# Nanobody design against a HicB-like antitoxin

The target is a bacterial HicB-like antitoxin of toxin-antitoxin system domain-containing protein.

Target sequence: MSQKQQFTAIIEREGDGYVSLCPQLDIASQGNTVEEAKNNLIEALELFFEVTDPTEVRSRLHSEVFVTNLEVIVG

Starting nanobody, numbered sequentially along the chain: EVQLVESGGGLVQPGRSLTLSCAASGFTGSIAIAGWYRQAPGKQRELVAAIDDERTNYADSVKGRFTISRDNAKNSIYLQMNSLRPEDTALYYCAALIDEGRLNLYWGQGTQVTVSS

Co-folded model of the target and the binder:
Amino acid sequence: MSQKQQFTAIIEREGDGYVSLCPQLDIASQGNTVEEAKNNLIEALELFFEVTDPTEVRSRLHSEVFVTNLEVIVG
Amino acid sequence: EVQLVESGGGLVQPGRSLTLSCAASGFTGSIAIAGWYRQAPGKQRELVAAIDDERTNYADSVKGRFTISRDNAKNSIYLQMNSLRPEDTALYYCAALIDEGRLNLYWGQGTQVTVSS
């Protein structure tokens, strides 16, 4: 039985394409559009869960991820 | 640059066998997890088989007929396909999560398998 879980995707432009990152598991992918990069990351996560031992999932999982803003003085 | 190159596809009669190969190159880390996917015309791409170091998993439609394996020395992933059926006709893709500090997913371009009389 499959179940749905929520994960964070951070997507950024790199050159003419996009890179996607799931910070909870440190898994990444890419695509030519934002939607493609997101979908490819979903497939990466699903492949990971297809065979990965539950103990390894727990050791890799960063269950607390915070996204915030910083103000920095630059030259 | 990371490349996954599939080979071994072709036209075969029902009931016959094929072995697909996927050679991965262009990285310094290791293949953590690999899979074979397929996409038939007009259908969504589906996972056929997946492998990590020791564990495997298969789609119900191929269980008992297909076997995924890997050769870490050659950075190669294989799919042995036995008792092929017309329904197995598809473009077959290799995919791999490669450990380069974090796991990164890469795809091959695909190899065609056609099962027909």
């Amino acid at each position: 039985m499959s179940q749905k879980q929520q994960f964070t995707a951070i997507i950024e432009r790199e050159g003419d394409g996009y890179v996607s990152l799931c910070p909870q598991l440190d898994i990444a992918s890419q695509g030519n559009t934002v939607e493609e990069a997101k979908n490819n990351l979903i497939e990466a996560l699903e492949l990971f869960f297809e065979v990965t031992d539950p103990t390894e999932v727990r050791s890799r999982l960063h269950s607390e991820v915070f996204v915030t803003n910083l103000e920095v003085i630059v030259g | 640059e990371v490349q996954l190159v599939e080979s071994g596809g072709g036209l075969v009669q029902p009931g016959r066998s094929l072995t697909l190969s996927c050679a991965a190159s262009g990285f310094t880390g290791s293949i953590a997890i690999a899979g074979w996917y397929r996409q038939a015309p007009g259908k969504q791409r589906e996972l056929v088989a997946a492998i990590d170091d020791e564990r495997t998993n298969y789609a119900d439609s191929v269980k008992g007929r297909f076997t995924i394996s890997r050769d870490n020395a050659k950075n190669s992933i294989y799919l042995q396909m036995n008792s092929l059926r017309p329904e197995d006709t598809a473009l077959y893709y290799c995919a791999a999560l490669i450990d380069e500090g974090r796991l990164n997913l890469y795809w091959g371009q695909g190899t065609q398998v056609t099962v027909s009389s």

All structures and binding outcomes here are computed predictions, not measurements.

## The CDR3 strand and CDR1

When Leu105→Pro is introduced into CDR3 of the starting design, predicted binding declines. Leu105 makes backbone hydrogen bonds to target Ala28 and Gln30 and lies against target Glu43 and Ala44. Proline still touches the target but loses both bonds, probably because it has no backbone NH and suits strand pairing poorly.

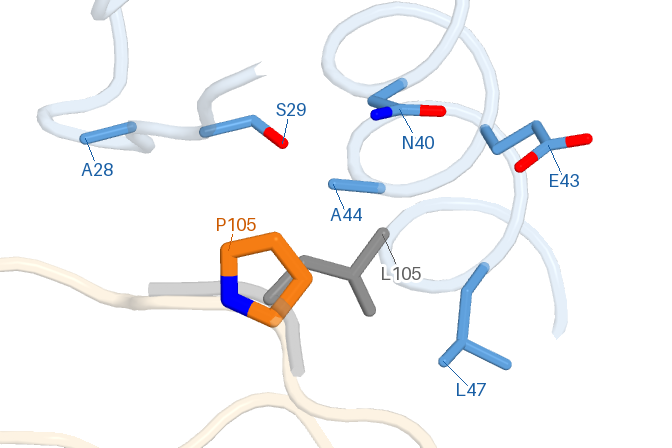
Leu105→Pro near target Ala28, Ser29 and Ala44, with the old side chain gray, the new one orange and target residues blue. In every panel, a dashed line is a polar contact in that particular model; the text follows the consensus of the predictions, so the two can differ.

Gly35→Met, in CDR1, weakens predicted binding. Glycine only grazes target Leu47, whereas methionine reaches target Val51. Binder Tyr37 gains contacts, but binder Ile33 loses target Leu47 and Phe48, suggesting that the added bulk shifts the fit against the target helix.

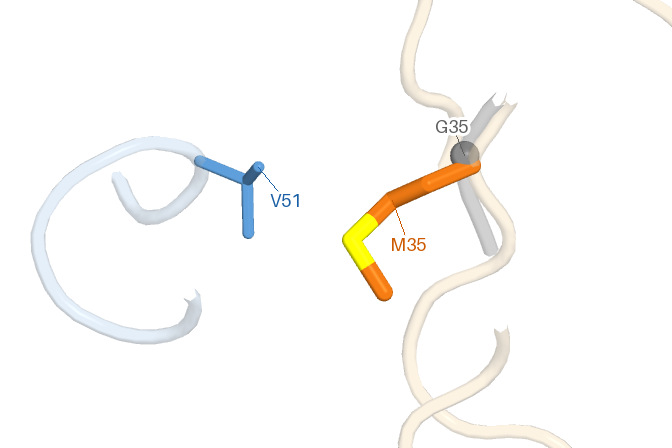
Gly35→Met near target Val51, with the old binder overlaid on the new pose.

In silico, the affinity of the CDR3 variant Leu103→Asn falls below that of the starting design. Backbone bonds to target Asp26 and Ala28 survive, but leucine's packing against target Ile27, Phe48 and Arg60 disappears. A small polar amide seems a poor match for this largely hydrophobic site.

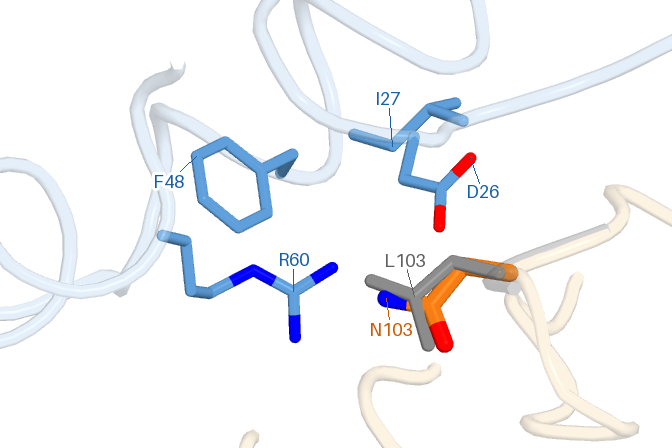
Leu103→Asn among target Asp26, Ile27, Phe48 and Arg60.

## CDR2 and CDR3 along the target helix and strand

The binder carrying Asn57→Ser in CDR2 is predicted to outperform the starting design and becomes the current lead. Asparagine hydrogen-bonds to both the side chain and backbone of target Glu50, while serine keeps only the side-chain bond and the packing. The smaller residue may fit more easily, but the contacts alone do not explain the gain.

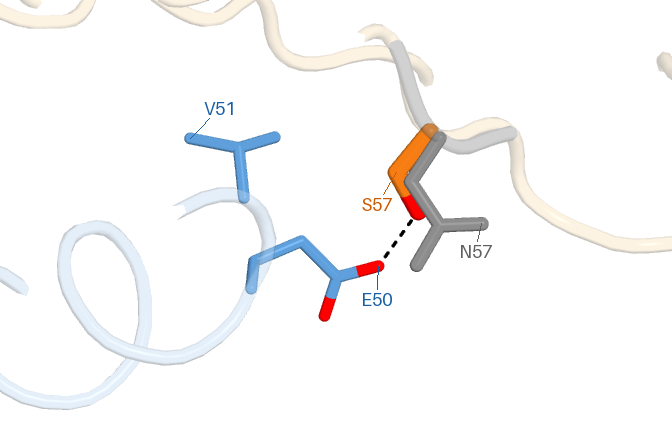
Asn57→Ser beside target Glu50 and Val51.

The next step is Asn104→Met in CDR3, and predicted affinity is maintained. Asparagine hardly reaches target Ala28. Methionine rests on it and on target Ser29, and binder Arg102 also gains contact with Ala28. The extra packing brings no evident benefit, and the replacement is not kept.

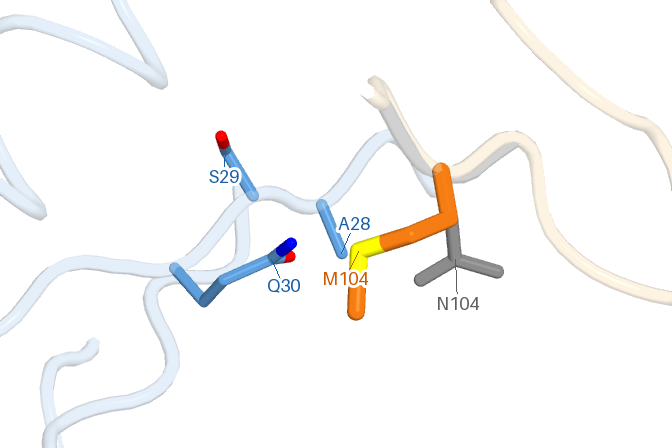
Asn104→Met beside target Ala28, Ser29 and Gln30.

When Arg55→Ala is introduced into CDR2 of the current lead, modelled binding holds steady. Alanine gives up a salt bridge with target Asp53 and a hydrogen bond to the backbone of target Val51. Competition from water may leave these polar contacts with little net value. The lead keeps arginine.

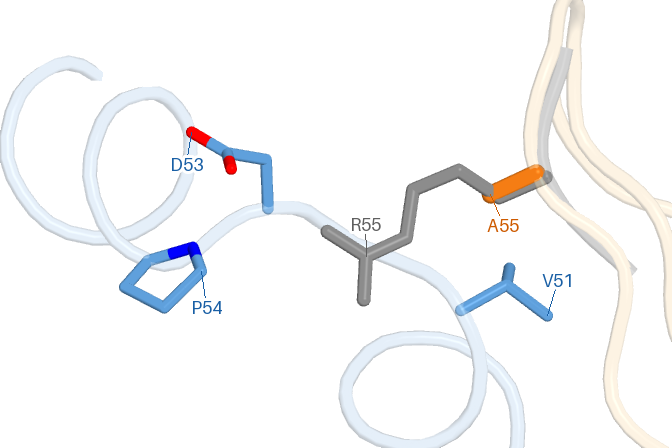
Arg55→Ala near target Val51, Asp53 and Pro54.

Leu97→Phe, in CDR3, weakens computed binding. The ring retains leucine's contacts with target Ala44, Leu47 and Phe48 and adds Ile27, while binder Leu105 loses contact with target Glu43. Leucine may already fill this hydrophobic space, so that a ring crowds its neighbours.

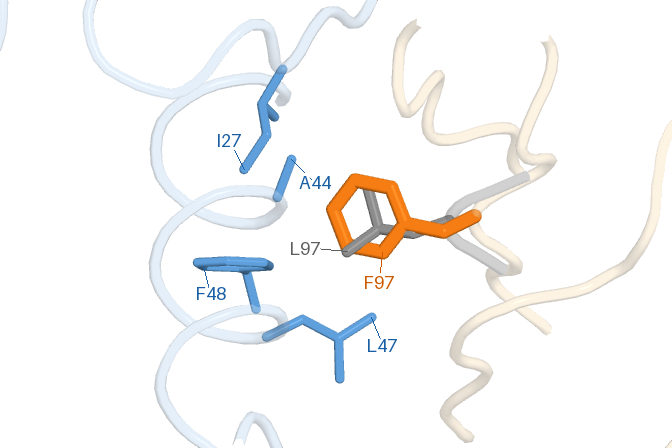
Leu97→Phe among target Ile27, Ala44, Leu47 and Phe48.

In silico, the affinity of the CDR2 variant Ala50→Ile drops far below that of the current lead. Alanine just brushes target Leu47, Glu50 and Val51. Isoleucine presses against them, and binder Ser57 loses its hydrogen bond and packing with Glu50. The gap appears too narrow for a branched side chain.

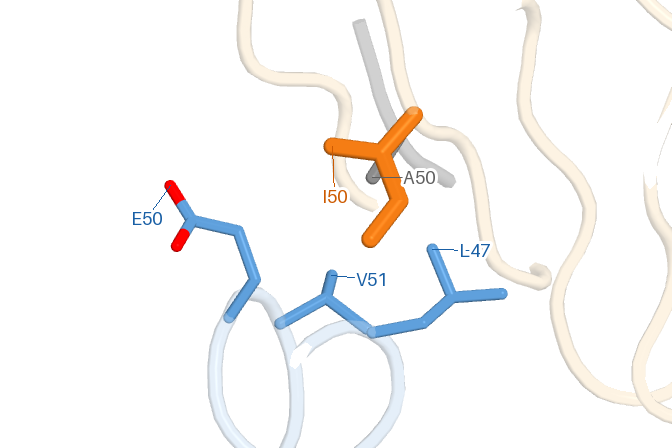
Ala50→Ile facing target Leu47, Glu50 and Val51.

The binder carrying Asn104→Thr outperforms the current lead in predicted binding, and the replacement is carried forward with Ser57. Threonine settles against target Ala28, as does binder Arg102, and the backbone of binder Leu105 gains a hydrogen bond to target Ser29. Methionine gives similar packing without a benefit, so the difference may lie in threonine's β-branched shape, which favors an extended strand.

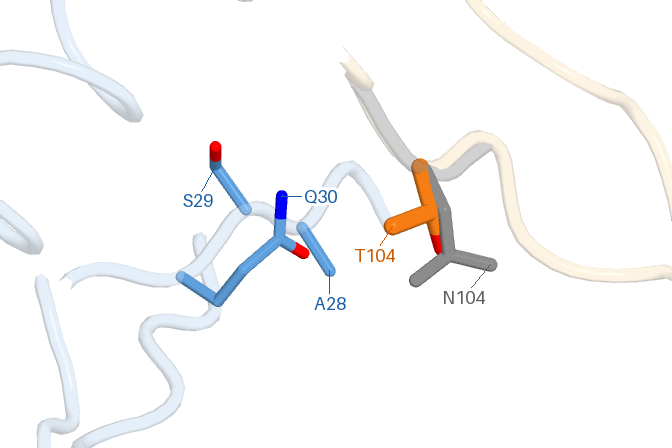
Asn104→Thr beside target Ala28, Ser29 and Gln30.

The next step is Ala50→Phe, and predicted affinity worsens sharply. The ring packs against target Leu47, Glu50 and Val51, which alanine only skims. Binder Ile33 loses target Phe48, binder Leu47 loses target Glu50, and binder Arg45 loses its salt bridge with target Glu43. As with isoleucine, bulk here seems to wedge the surrounding surfaces apart.

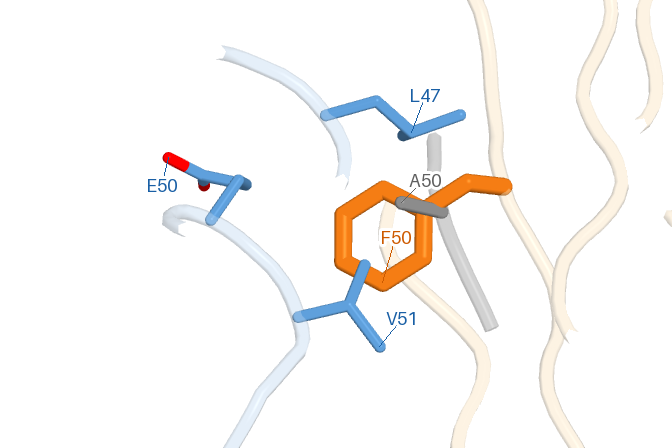
Ala50→Phe facing target Leu47, Glu50 and Val51.

When Leu103→Tyr is introduced into the current lead, predicted binding holds steady. Tyrosine preserves leucine's backbone bonds and its packing against target Ile27, Phe48 and Arg60, although the bond from binder Leu105 to target Ser29 is lost. An aromatic ring can apparently supply the hydrophobic surface needed here. Leucine stays.

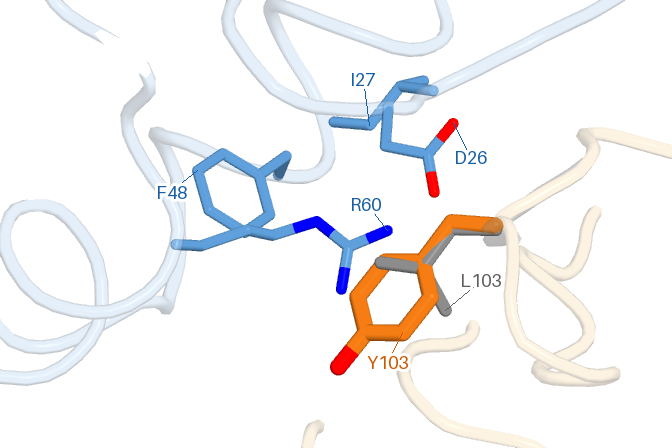
Leu103→Tyr among target Asp26, Ile27, Phe48 and Arg60.

Ser57→Tyr weakens modelled binding. Tyrosine still lies against target Glu50 but no longer hydrogen-bonds to it, probably because its hydroxyl sits much farther from the backbone. Together with the asparagine result, this suggests a preference for a very small hydrogen-bond donor.

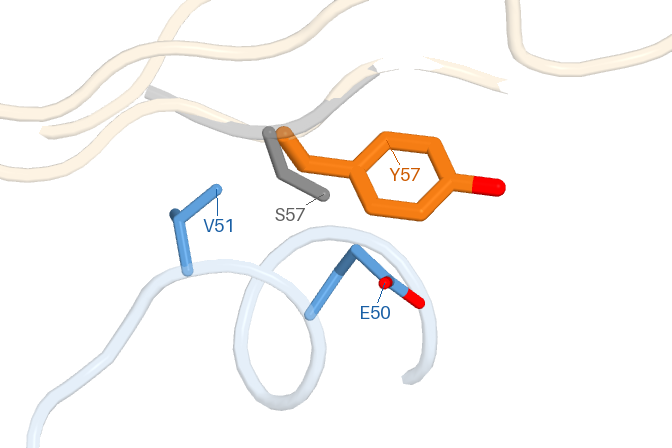
Ser57→Tyr beside target Glu50 and Val51.

In silico, the affinity of the Leu103→Ile variant declines relative to the current lead. Isoleucine keeps the backbone pairing and touches target Ile27 and Arg60, but misses Phe48. The bond from binder Leu105 to target Ser29 also goes, yet the tyrosine variant loses it without penalty. The Phe48 contact, absent with asparagine too, is the likelier cause.

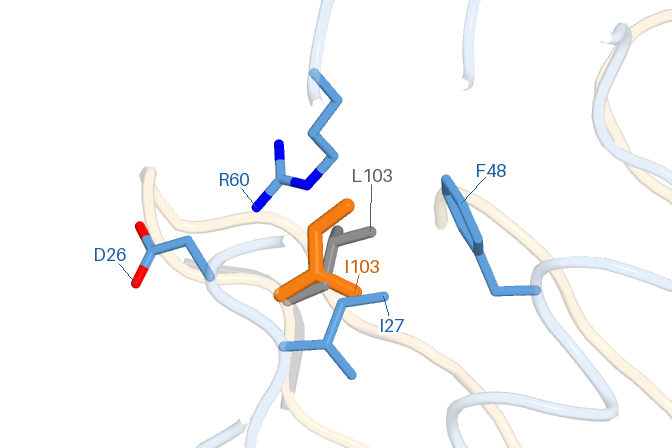
Leu103→Ile among target Asp26, Ile27, Phe48 and Arg60.

## Both ends of the helix contact

The binder carrying Leu105→Phe is predicted to bind better than the current lead and takes its place. Phenylalanine keeps the backbone bonds to target Ala28, Ser29 and Gln30 and extends the packing from target Glu43 and Ala44 to Asn40 and Leu47. In the binder framework, Trp107 gains a hydrogen bond to target Asn40, while Arg45 loses its salt bridge with target Glu43. Broader coverage of the helix plausibly outweighs that loss.

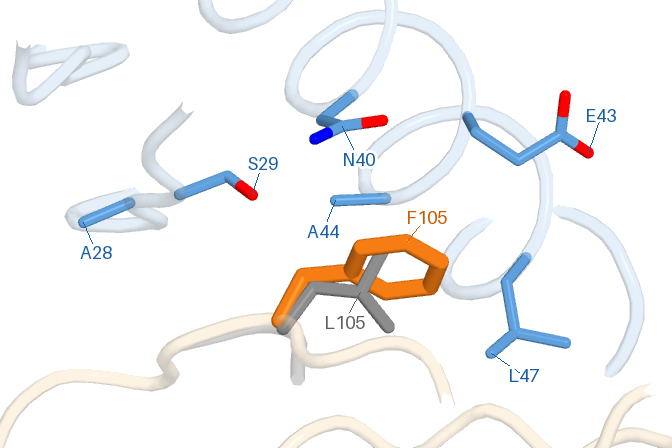
Leu105→Phe near target Ala28, Asn40, Glu43, Ala44 and Leu47.

The next step is Asp52→Ser in CDR2, and computed affinity is maintained. Both residues touch target Val51, and serine adds a hydrogen bond to its backbone. That bond may merely replace one with water, and the replacement is not kept.

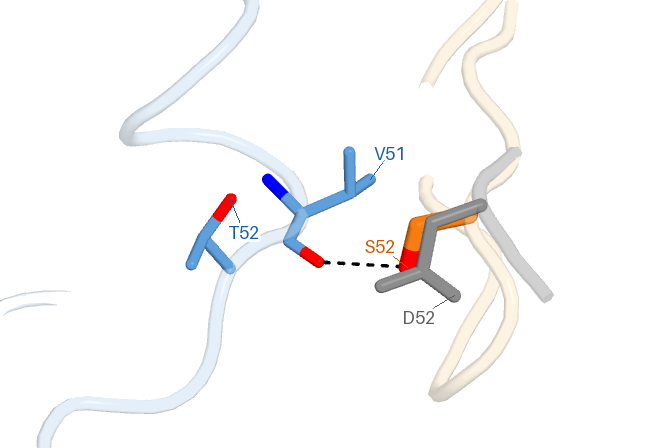
Asp52→Ser beside target Val51 and Thr52.

When Phe105→Tyr is introduced into the current lead, predicted binding stays about level. Tyrosine hydrogen-bonds to target Glu43, and the salt bridge from binder Arg45 returns. However, the ring no longer packs against target Asn40 and Leu47, and the hydrogen bonds to target Ser29 and Asn40 are lost. The changes appear to cancel, and phenylalanine stays.

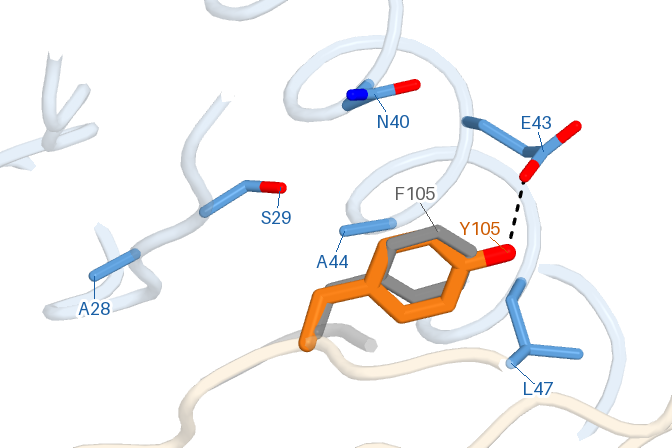
Phe105→Tyr near target Ser29, Asn40, Glu43, Ala44 and Leu47.

Arg55→Ser leaves predicted binding essentially unchanged. Serine loses the salt bridge and packing with target Asp53 and only grazes target Val51. As with alanine, the charge pair looks dispensable, though removing it gains nothing and arginine remains.

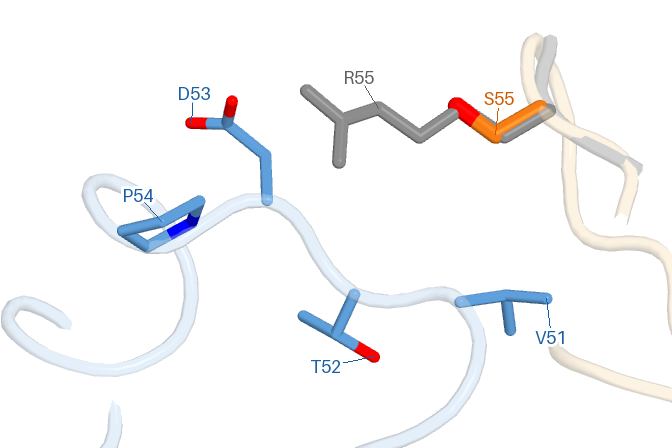
Arg55→Ser near target Val51, Thr52, Asp53 and Pro54.

In silico, the affinity of the CDR2 variant Ile51→Val is on par with the current lead. Either side chain makes only glancing contact with the target's own Val51, so trimming a carbon probably changes little at the interface. The replacement is not kept.

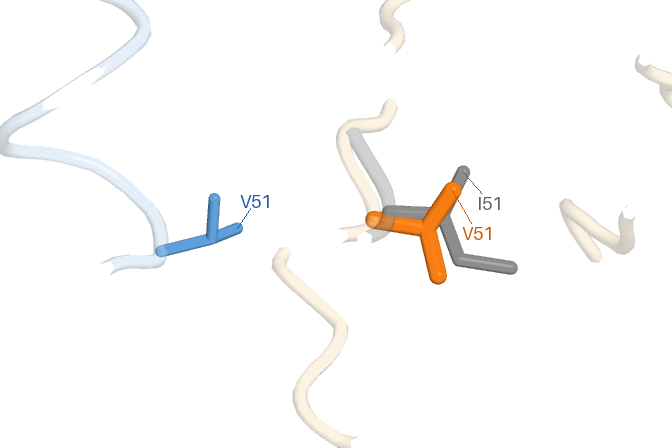
Binder Ile51→Val near target Val51.

## The whole interface

The best design combines Asn57→Ser, Asn104→Thr and Leu105→Phe. It is predicted to bind far better than the starting nanobody, and its interface is modelled with confidence.

Final sequence: EVQLVESGGGLVQPGRSLTLSCAASGFTGSIAIAGWYRQAPGKQRELVAAIDDERTSYADSVKGRFTISRDNAKNSIYLQMNSLRPEDTALYYCAALIDEGRLTFYWGQGTQVTVSS

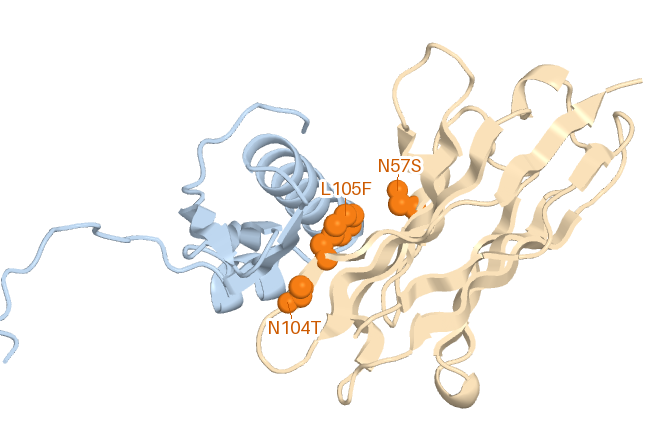
The final complex, with the target pale blue, the binder pale orange and the side chains that differ from the start as orange spheres.

The predictions favor a binder whose CDR3 pairs with the target strand from Asp26 to Gln30 while its side chains cover the adjoining helix. Binder position 103 does best with a hydrophobic side chain that reaches target Phe48, such as leucine or tyrosine, and worse with asparagine or isoleucine. Position 104 favors threonine. Position 105 favors an aromatic ring against target Glu43 and Ala44, and disfavors proline, which disrupts the backbone pairing.

Against target Leu47 to Val51, the predictions favor modest size: glycine at binder position 35, alanine at 50, leucine at 97, and serine at 57 to hydrogen-bond with target Glu50. Larger side chains at these positions are best avoided, above all at 50, even when they add contacts of their own. Binder positions 51, 52 and 55 tolerate the replacements tried, and polar contacts to target Val51 and Asp53 make little difference to predicted binding.